# Nanobody design against a Brachyspira RNA 2',3'-cyclic phosphodiesterase

Target, the RNA 2',3'-cyclic phosphodiesterase sequence from Brachyspira: MRAFLALNIDENIKNKYHNLLLKKIDDNIAEVKFVNKNKMHITLVFFENINESDIEKIKSSLEKTSNVIKPFNILFEKLSYFTNKFNDINVLFVKANCKELDEYVKHLRDNINIKYDKKDFKSHLTLARVKKVHDNDKLKEIVNNISFEKSSFLANSITLYESDFVNYREIFTLTF

Starting nanobody (VHH), numbered sequentially along the chain: EVQLVESGGGLVQAGGSLRLSCVASGITLSNRIIAWYRQPPGNERDWVATILGGTAFDADSVKGRFTVSRDNAKNTLYLQMNSLEPEDTATYYCWDFRSDIWGQGTLVTVSS

Here is the predicted structure of the unmutated complex.
């Protein structure tokens, strides 16, 4: 099955950022699909294909580390974007920062012994995926000029989701 | 073979300071979860502090008093213990998450 580990986000944070870009991007600038509030999260690890034995390994690894870590203080710093190989904006997100989380994710990936997507971990809260960019410079200008209020929260839970590209199904949640 | 060897324990008066060392062989500390635990006499082992990369976590019972650090050149983990209290009396162990290997421990006795 296809699955991912997600750091769960407080409702207050979701409420704060969910609407940040709604109605700010005209269709003639870019065609975007916003993430539903109930699906907002920070992805830690993505697995293309795992089985039930892999799920037990993931769960055991998380449970073992949960006893020796504390909740992560996540700082949301700014609105930003990723680009594709053609330098077109393809993801709009809130940049998140927590050095402890970065180190934990690196450790988890190095020790889980399950095939995962090896893209560099960049802690972020996705707001929208860009389907097509018509004016990349205008889109950058909108992102850079939006009034952004920094916030933080104490993250204390991780969920493994099965993903079928449409829906997420919770497999397990660990609180720490 | 992974080995962890603690040292630096001893007798110290309350309010005093002590630095413990954990020397590792068979692993490189720089990219591993390594933790300090302690076992008070007649009690179970309690988590004290963890180092992970360049960051650290500590238990509330030692917050502000104990500092974990690492010297990568010596492959050594340190626990600096300040403002020691009699309740800190325990055998202190280091533990490697990945291998599930414990050191032999070093005894710390804090007298009032």
């Amino acid at each position: 099955m296809r699955a991912f580990l997600a750091l769960n986000i407080d409702e207050n944070i979701k409420n704060k950022y969910h609407n940040l870009l709604l109605k700010k991007i005209d269709d003639n600038i870019a065609e975007v699909k916003f993430v539903n509030k109930n699906k907002m999260h920070i992805t830690l690890v993505f697995f293309e294909n795992i089985n039930e034995s892999d799920i037990e390994k993931i769960k055991s690894s998380l449970e073992k580390t949960s006893n020796v870590i504390k909740p992560f203080n996540i700082l949301f710093e700014k609105l930003s974007y990723f680009t594709n190989k053609f330098n077109d904006i393809n993801v709009l997100f809130v940049k998140a920062n927590c050095k402890e989380l970065d180190e934990y994710v690196k450790h988890l990936r190095d020790n889980i012994n399950i095939k995962y997507d090896k893209k560099d971990f960049k802690s972020h809260l996705t707001l929208a995926r860009v389907k097509k960019v018509h004016d990349n410079d205008k889109l950058k200008e909108i992102v850079n000029n939006i009034s952004f209020e920094k916030s933080s929260f104490l993250a204390n839970s991780i969920t493994l989701y099965e993903s079928d590209f449409v829906n997420y199904r919770e497999i397990f949640t660990l609180t720490f | 073979e992974v080995q962890l060897v603690e040292s630096g324990g001893g007798l110290v008066q309350a309010g005093g300071s002590l630095r413990l060392s954990c020397v590792a062989s068979g692993i490189t500390l720089s990219n591993r979860i390594i933790a300090w635990y302690r076992q008070p006499p007649g009690n179970e082992r309690d988590w004290v502090a963890t180092i992970l990369g360049g960051t650290a976590f500590d238990a509330d019972s030692v917050k502000g008093r104990f500092t974990v650090s690492r010297d990568n050149a010596k492959n050594t983990l340190y626990l600096q213990m300040n403002s020691l209290e009699p309740e800190d009396t325990a055998t202190y162990y280091c533990w490697d998450f990945r291998s599930d290997i414990w050191g032999q421990g070093t005894l710390v006795t804090v007298s009032s």

Binding was never measured; every structure and outcome here was predicted by computation.

## CDR2 along Val68 and Tyr104

The first step was Thr50Tyr, in the binder's CDR2, and it lost on predicted affinity against the current lead, at that point the starting design. Thr50 had rested on the target's Val68 and hydrogen-bonded to its backbone. With tyrosine, the binder could not be placed on the target with confidence. Tyrosine also has a hydroxyl, but at the far end of a large ring, probably out of position for the same bond.

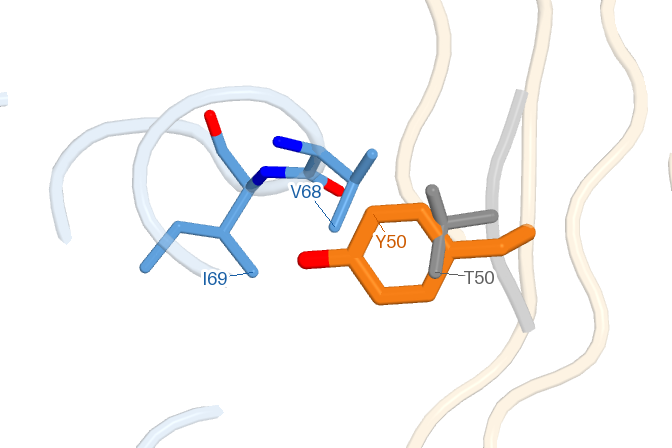
Thr50Tyr overlaid on the earlier pose near the target's Val68 and Ile69, with the old side chain in gray, the new one in orange and target residues in blue. Throughout, dashed lines are the polar contacts of just the one model drawn; the text goes by what most predictions agree on, which may be fewer bonds.

Thr50Pro, at the same position, was a predicted loss for binding. It too gave no reliable model of the complex. Proline has no hydroxyl to offer the backbone of the target's Val68, and its ring restricts the binder's own backbone, so either effect could have been responsible.

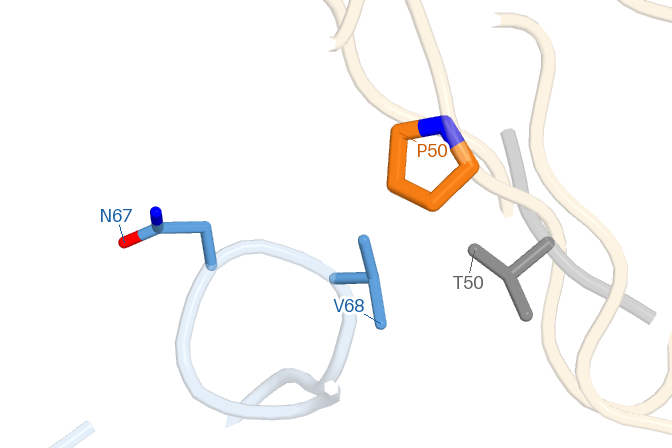
Thr50Pro beside the target's Asn67 and Val68.

Against the current lead, Phe57Pro was predicted to make a poorer binder. Phe57 in CDR2 had lain across the target's Ile69, Lys70, Phe72 and Glu100, and the variant's placement was uncertain. Proline's small ring probably could not cover that patch. It may also have disturbed the binder's neighbouring Asp58, whose backbone hydrogen-bonded to the target's Lys70.

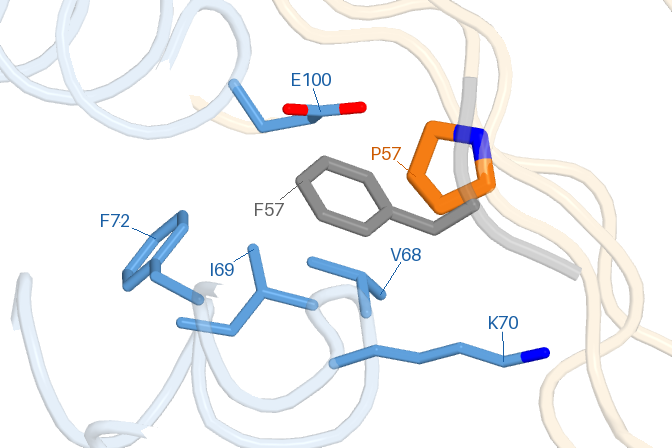
Phe57Pro with the target's Ile69, Lys70, Phe72 and Glu100.

Carrying Leu52Gln, the binder was impaired in predicted binding relative to the current lead. Leu52 in CDR2 had nestled against Glu103, Tyr104 and His107 on a target helix, whereas glutamine yielded no trustworthy arrangement. The likely reading was that this site suited leucine's branched hydrocarbon better than an amide, which is costly to shield from water without a bonding partner.

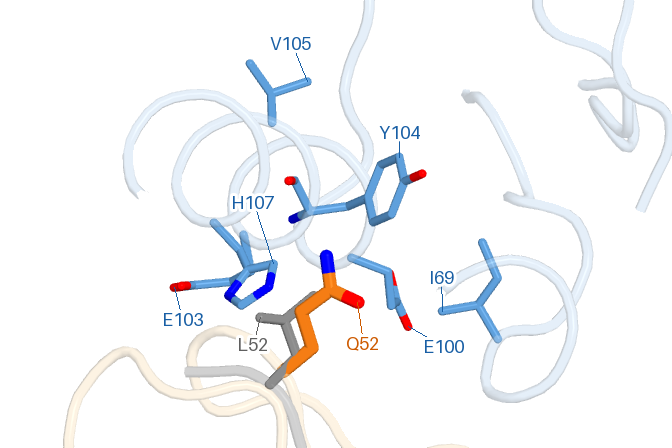
Leu52Gln overlaid on the earlier pose near the target's Glu103, Tyr104 and His107.

## The CDR2 turn beside Glu103

Introduced into CDR2, Gly53Asp compromised the computed affinity. The binder's Gly53 had only grazed the target's Glu103, and the aspartate variant did not settle into a convincing complex. A new carboxylate so near a glutamate may have been repelled, or the side chain may simply have been too large for the space.

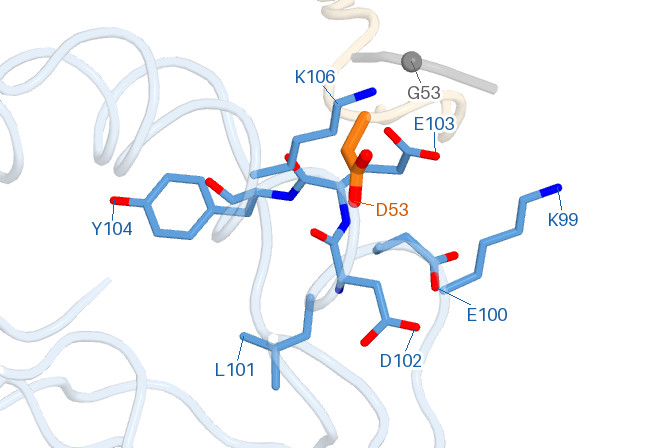
Gly53Asp overlaid on the earlier pose near the target's Asp102, Glu103 and Lys106.

The Thr50Ile variant, further back along CDR2, lost to the current lead on predicted affinity. Its position on the target was unresolved. Isoleucine keeps threonine's branched shape and might have been expected to pack well on the target's Val68, but it is larger and has no hydroxyl. The result suggested that hydrophobic contact could not replace the hydrogen bond to the Val68 backbone.

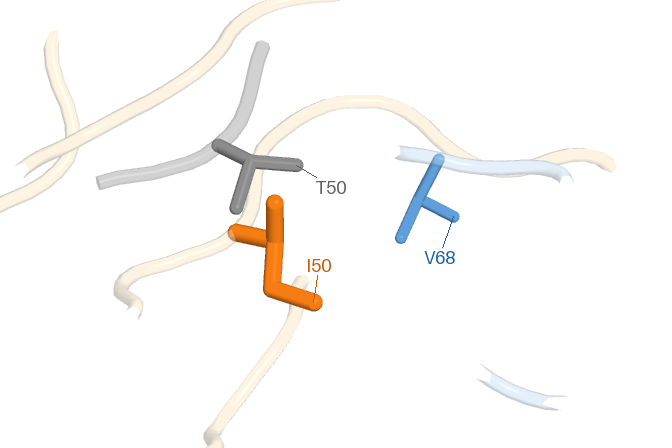
Thr50Ile beside the target's Val68.

Gly53Lys was a loss for modelled binding. Lysine could in principle have paired with the target's Glu103, which glycine had merely brushed, yet no dependable complex emerged. Since both charges had now fared poorly at binder position 53, repulsion from Glu103 could not be the whole explanation. Limited room, or the cost of burying any charge there, fitted both results.

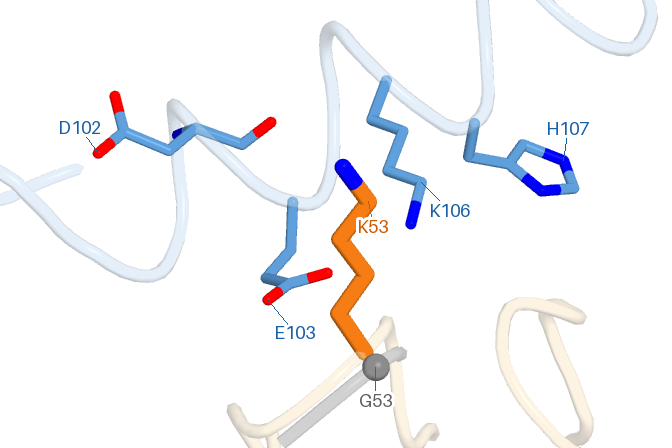
Gly53Lys overlaid on the earlier pose near the target's Glu103, Lys106 and His107.

Against the current lead, Gly54Ser was predicted to make a better binder. Gly54 in CDR2 had made only glancing contact with the target's Glu103, while serine formed a hydrogen bond to it. A small, neutral hydroxyl is a good donor to a carboxylate and needs little space, which plausibly explained the gain. The swap was kept, and this variant became the current lead.

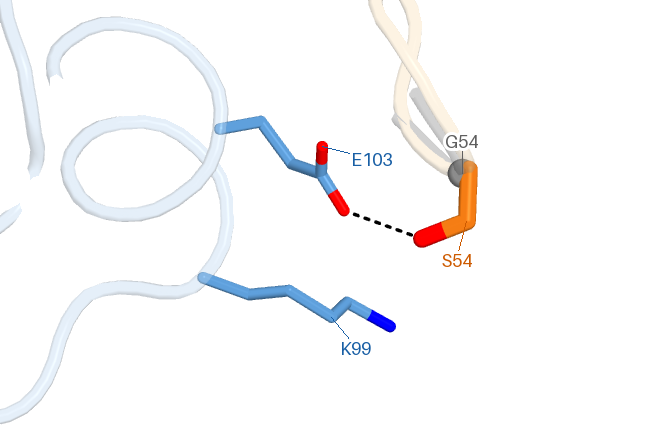
Gly54Ser with the target's Lys99 and Glu103.

## The CDR loops along the His107 helix

Carrying Arg98Thr in CDR3, the binder was essentially unchanged in predicted binding. In the current lead, Arg98 hydrogen-bonded to the target's Asn111, and threonine did the same. Elsewhere, the binder's Phe97 gained packing on the target's His107, while the binder's Asn31 lost a backbone hydrogen bond to that histidine. Arginine's length and charge therefore seemed dispensable. The swap was not kept.

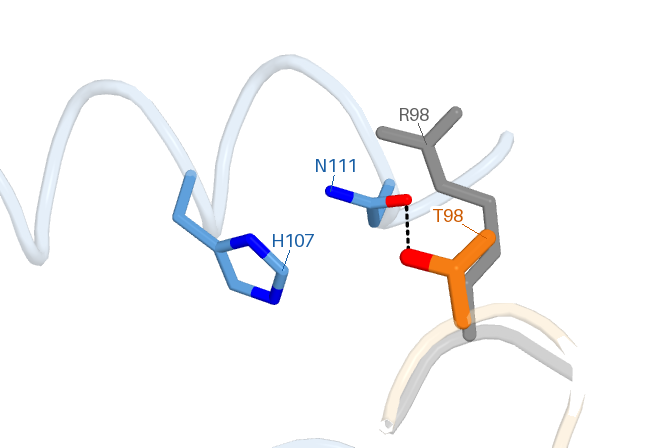
Arg98Thr with the target's His107 and Asn111.

Leu52Thr, introduced into CDR2, severely compromised the predicted affinity. Leucine's packing against the target's Glu103, Tyr104 and His107 gave way to a complex that could not be modelled reliably. Threonine is shorter and more polar, and probably could not fill the same space. Together with the glutamine result, this pointed to a need for nonpolar bulk at binder position 52.

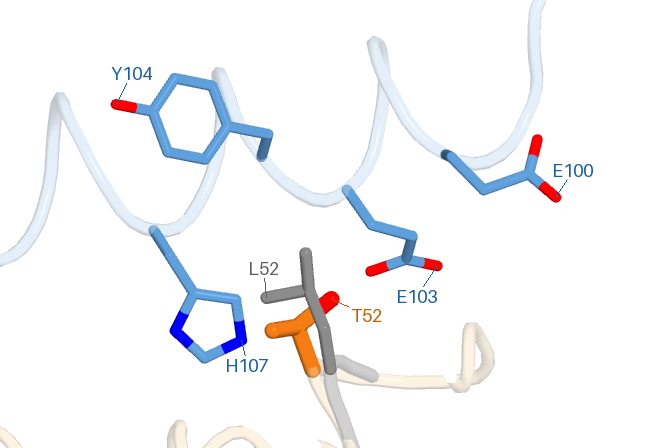
Leu52Thr overlaid on the earlier pose near the target's Glu103, Tyr104 and His107.

Against the current lead, the Gly53Ser variant won on predicted affinity. Gly53 had only skimmed the target's Glu103 and His107, whereas Ser53 packed against Glu103 and made a backbone hydrogen bond to it. The binder's Ser54 and Thr55 also gained backbone hydrogen bonds to Glu103, and Thr55 added one through its side chain, although Asn31 lost its backbone bond to His107.

Serine appeared small and neutral enough to fit where aspartate and lysine had not, though those were tried before Ser54 was present. It may have helped the whole turn close around the glutamate. The current lead now carried both Ser53 and Ser54.

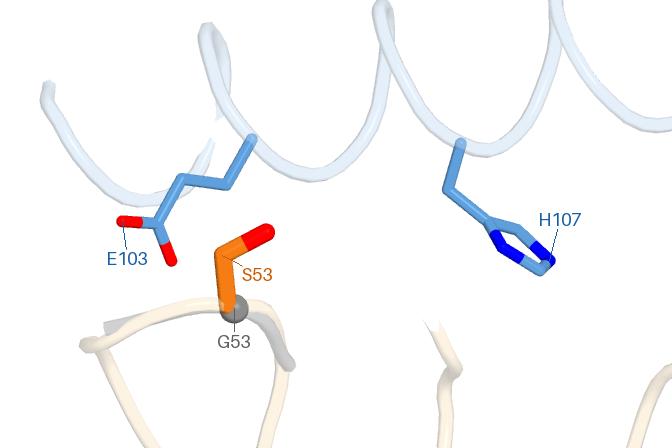
Gly53Ser with the target's Glu103 and His107.

Asn31Val, in CDR1, was predicted to be about neutral for binding. Asn31 had been in only marginal contact with the target's His107, and Val31 made a backbone hydrogen bond to it. Such a bond needs no particular side chain, and it had already come and gone with swaps elsewhere, so it probably contributed little. The current lead kept Asn31.

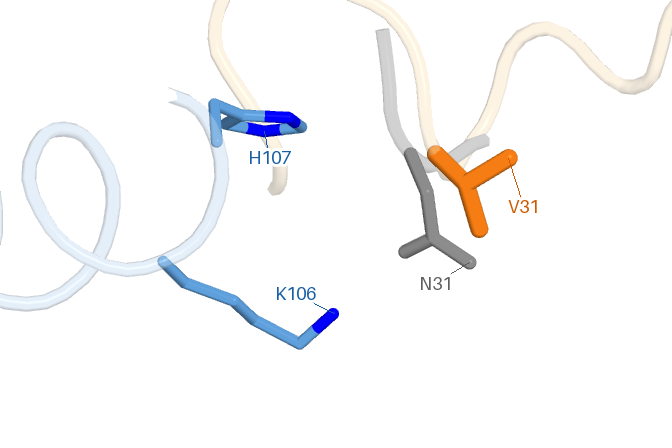
Asn31Val with the target's Lys106 and His107.

Against the current lead, Ile33His was predicted to make a much poorer binder. Ile33 in CDR1 had packed against the target's His107, and histidine kept that contact and added a hydrogen bond. However, the binder's Trp95 came away from the target's Val68, and its Arg98 lost both packing and hydrogen bonding with Asn111. A polar ring may have been ill suited to this spot, showing that an extra hydrogen bond need not mean an overall gain.

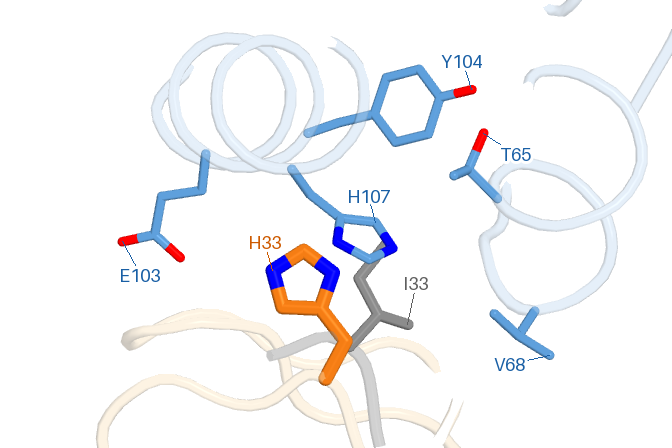
Ile33His with the target's Thr65, Val68, Tyr104 and His107.

## CDR2 and CDR1 across the target's helices

Carrying Leu52Pro, the binder was strongly impaired in predicted binding. In the current lead, Leu52 sat against the target's Glu100, Glu103 and Tyr104, but the proline variant had no well-defined placement. Being nonpolar was evidently not enough. Proline lacks leucine's reach, and it may also have distorted the backbone leading into the turn that held Glu103.

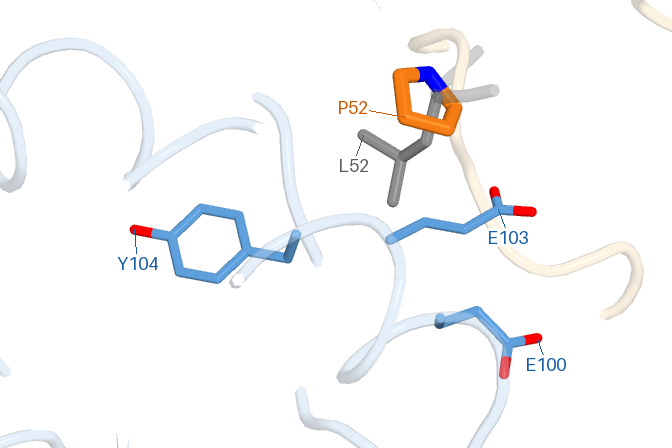
Leu52Pro overlaid on the earlier pose near the target's Glu100, Glu103 and Tyr104.

Ser54Gly, which restored the original CDR2 residue, lowered the computed affinity sharply. Ser54 had been hydrogen-bonding through its side chain to the target's Lys99 and Glu103, and through its backbone to Glu103. Glycine kept only the backbone bond. The binder's Thr55 also lost its packing on Glu103, while Asn31 regained its backbone bond to His107. The reversal suggested that the hydroxyl at position 54 mattered even with Ser53 in place, and Ser54 stayed.

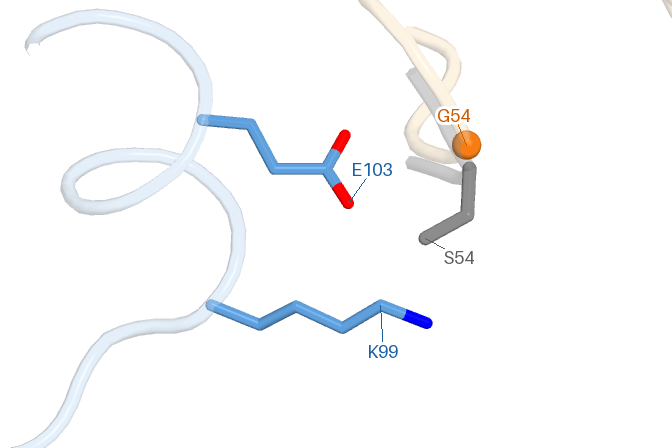
Ser54Gly with the target's Lys99 and Glu103.

The Thr50Phe variant lost heavily to the current lead on predicted affinity. No credible complex was obtained once a phenyl ring replaced the CDR2 threonine that touched the target's Val68 and bonded to its backbone. Tyrosine, proline, isoleucine and phenylalanine had all fared worse here, and none offers a hydroxyl close to the main chain. That shared deficit was the simplest explanation, with crowding a possible further cost for the aromatic rings.

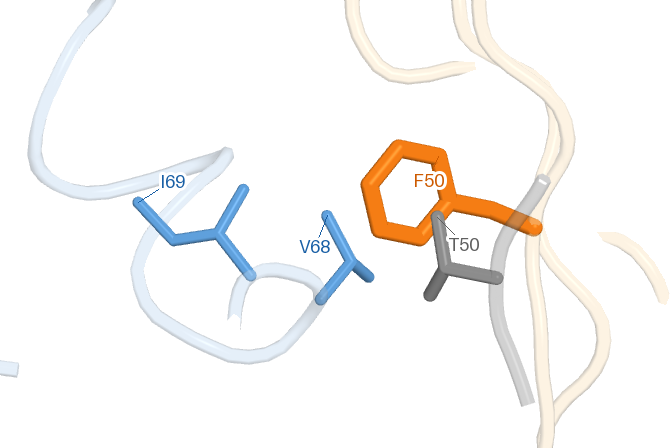
Thr50Phe with the target's Val68 and Ile69.

Ile33Phe, in CDR1, was a predicted gain for binding. Where Ile33 had packed only against the target's His107, phenylalanine reached Thr65, Val68 and Tyr104 as well. The binder's Asn31 regained its backbone bond to His107, while Thr50 and Trp95 lost their packing on Val68 and Arg98 lost its hydrogen bond to Asn111.

The histidine variant had given up some of the same contacts, so those losses alone could not explain its poor result. More likely, the larger nonpolar ring filled the space between the target's helices well enough to outweigh them. The swap was kept.

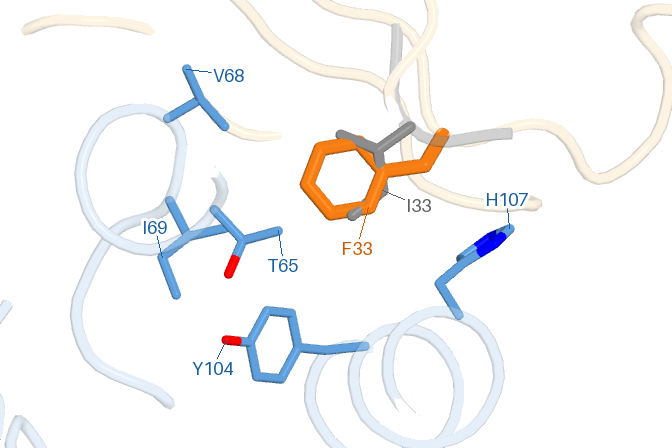
Ile33Phe with the target's Thr65, Val68, Tyr104 and His107.

## The complete interface

The best design overall combined Gly54Ser, Gly53Ser and Ile33Phe. It was predicted to bind far better than the starting nanobody, and its interface was modelled with confidence.

Final sequence: EVQLVESGGGLVQAGGSLRLSCVASGITLSNRFIAWYRQPPGNERDWVATILSSTAFDADSVKGRFTVSRDNAKNTLYLQMNSLEPEDTATYYCWDFRSDIWGQGTLVTVSS

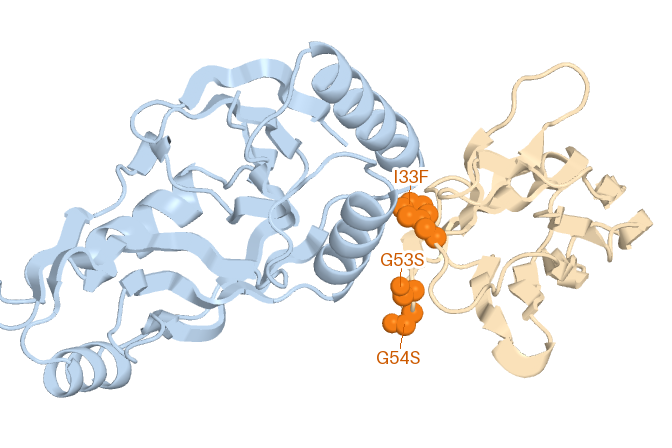
The whole final complex, with the target in pale blue, the binder in pale orange and the side chains that differ from the start as orange spheres.

## What the target wants from a binder

The predictions favored small, neutral hydroxyl side chains around the target's Glu103. The binder's Ser53, Ser54 and Thr55 all hydrogen-bonded to it in the final model, with Ser54 also reaching Lys99 and Ser53 reaching His107. Charged residues at position 53 and glycine at 54 were disfavored.

Beside this polar cluster, the predictions favored nonpolar side chains large enough to cover the target's surface. Phe33 spanned Thr65, Val68, Tyr104 and His107, Leu52 rested on Glu100, Glu103 and Tyr104, and Phe57 covered the patch around Ile69 and Phe72. Histidine at 33, glutamine, threonine or proline at 52, and proline at 57 were all swaps to avoid. Binder position 50 was different: it favored threonine, bonded to the backbone of Val68, over every ring or hydrophobic replacement tried.

Binder positions 31 and 98 each tolerated the substitution tested. The binder's Asp58 and Asp60 formed salt bridges with the target's Lys70, and Asp100 with Lys64, but these were never varied. Neither were the binder's Ala35, Tyr37 and Trp47 around Val68, or Phe97 across the helices, so their importance remained untested. Overall, the predictions favored a short hydroxyl-rich turn on Glu103, flanked by well-fitted nonpolar packing, with Thr50 left in place.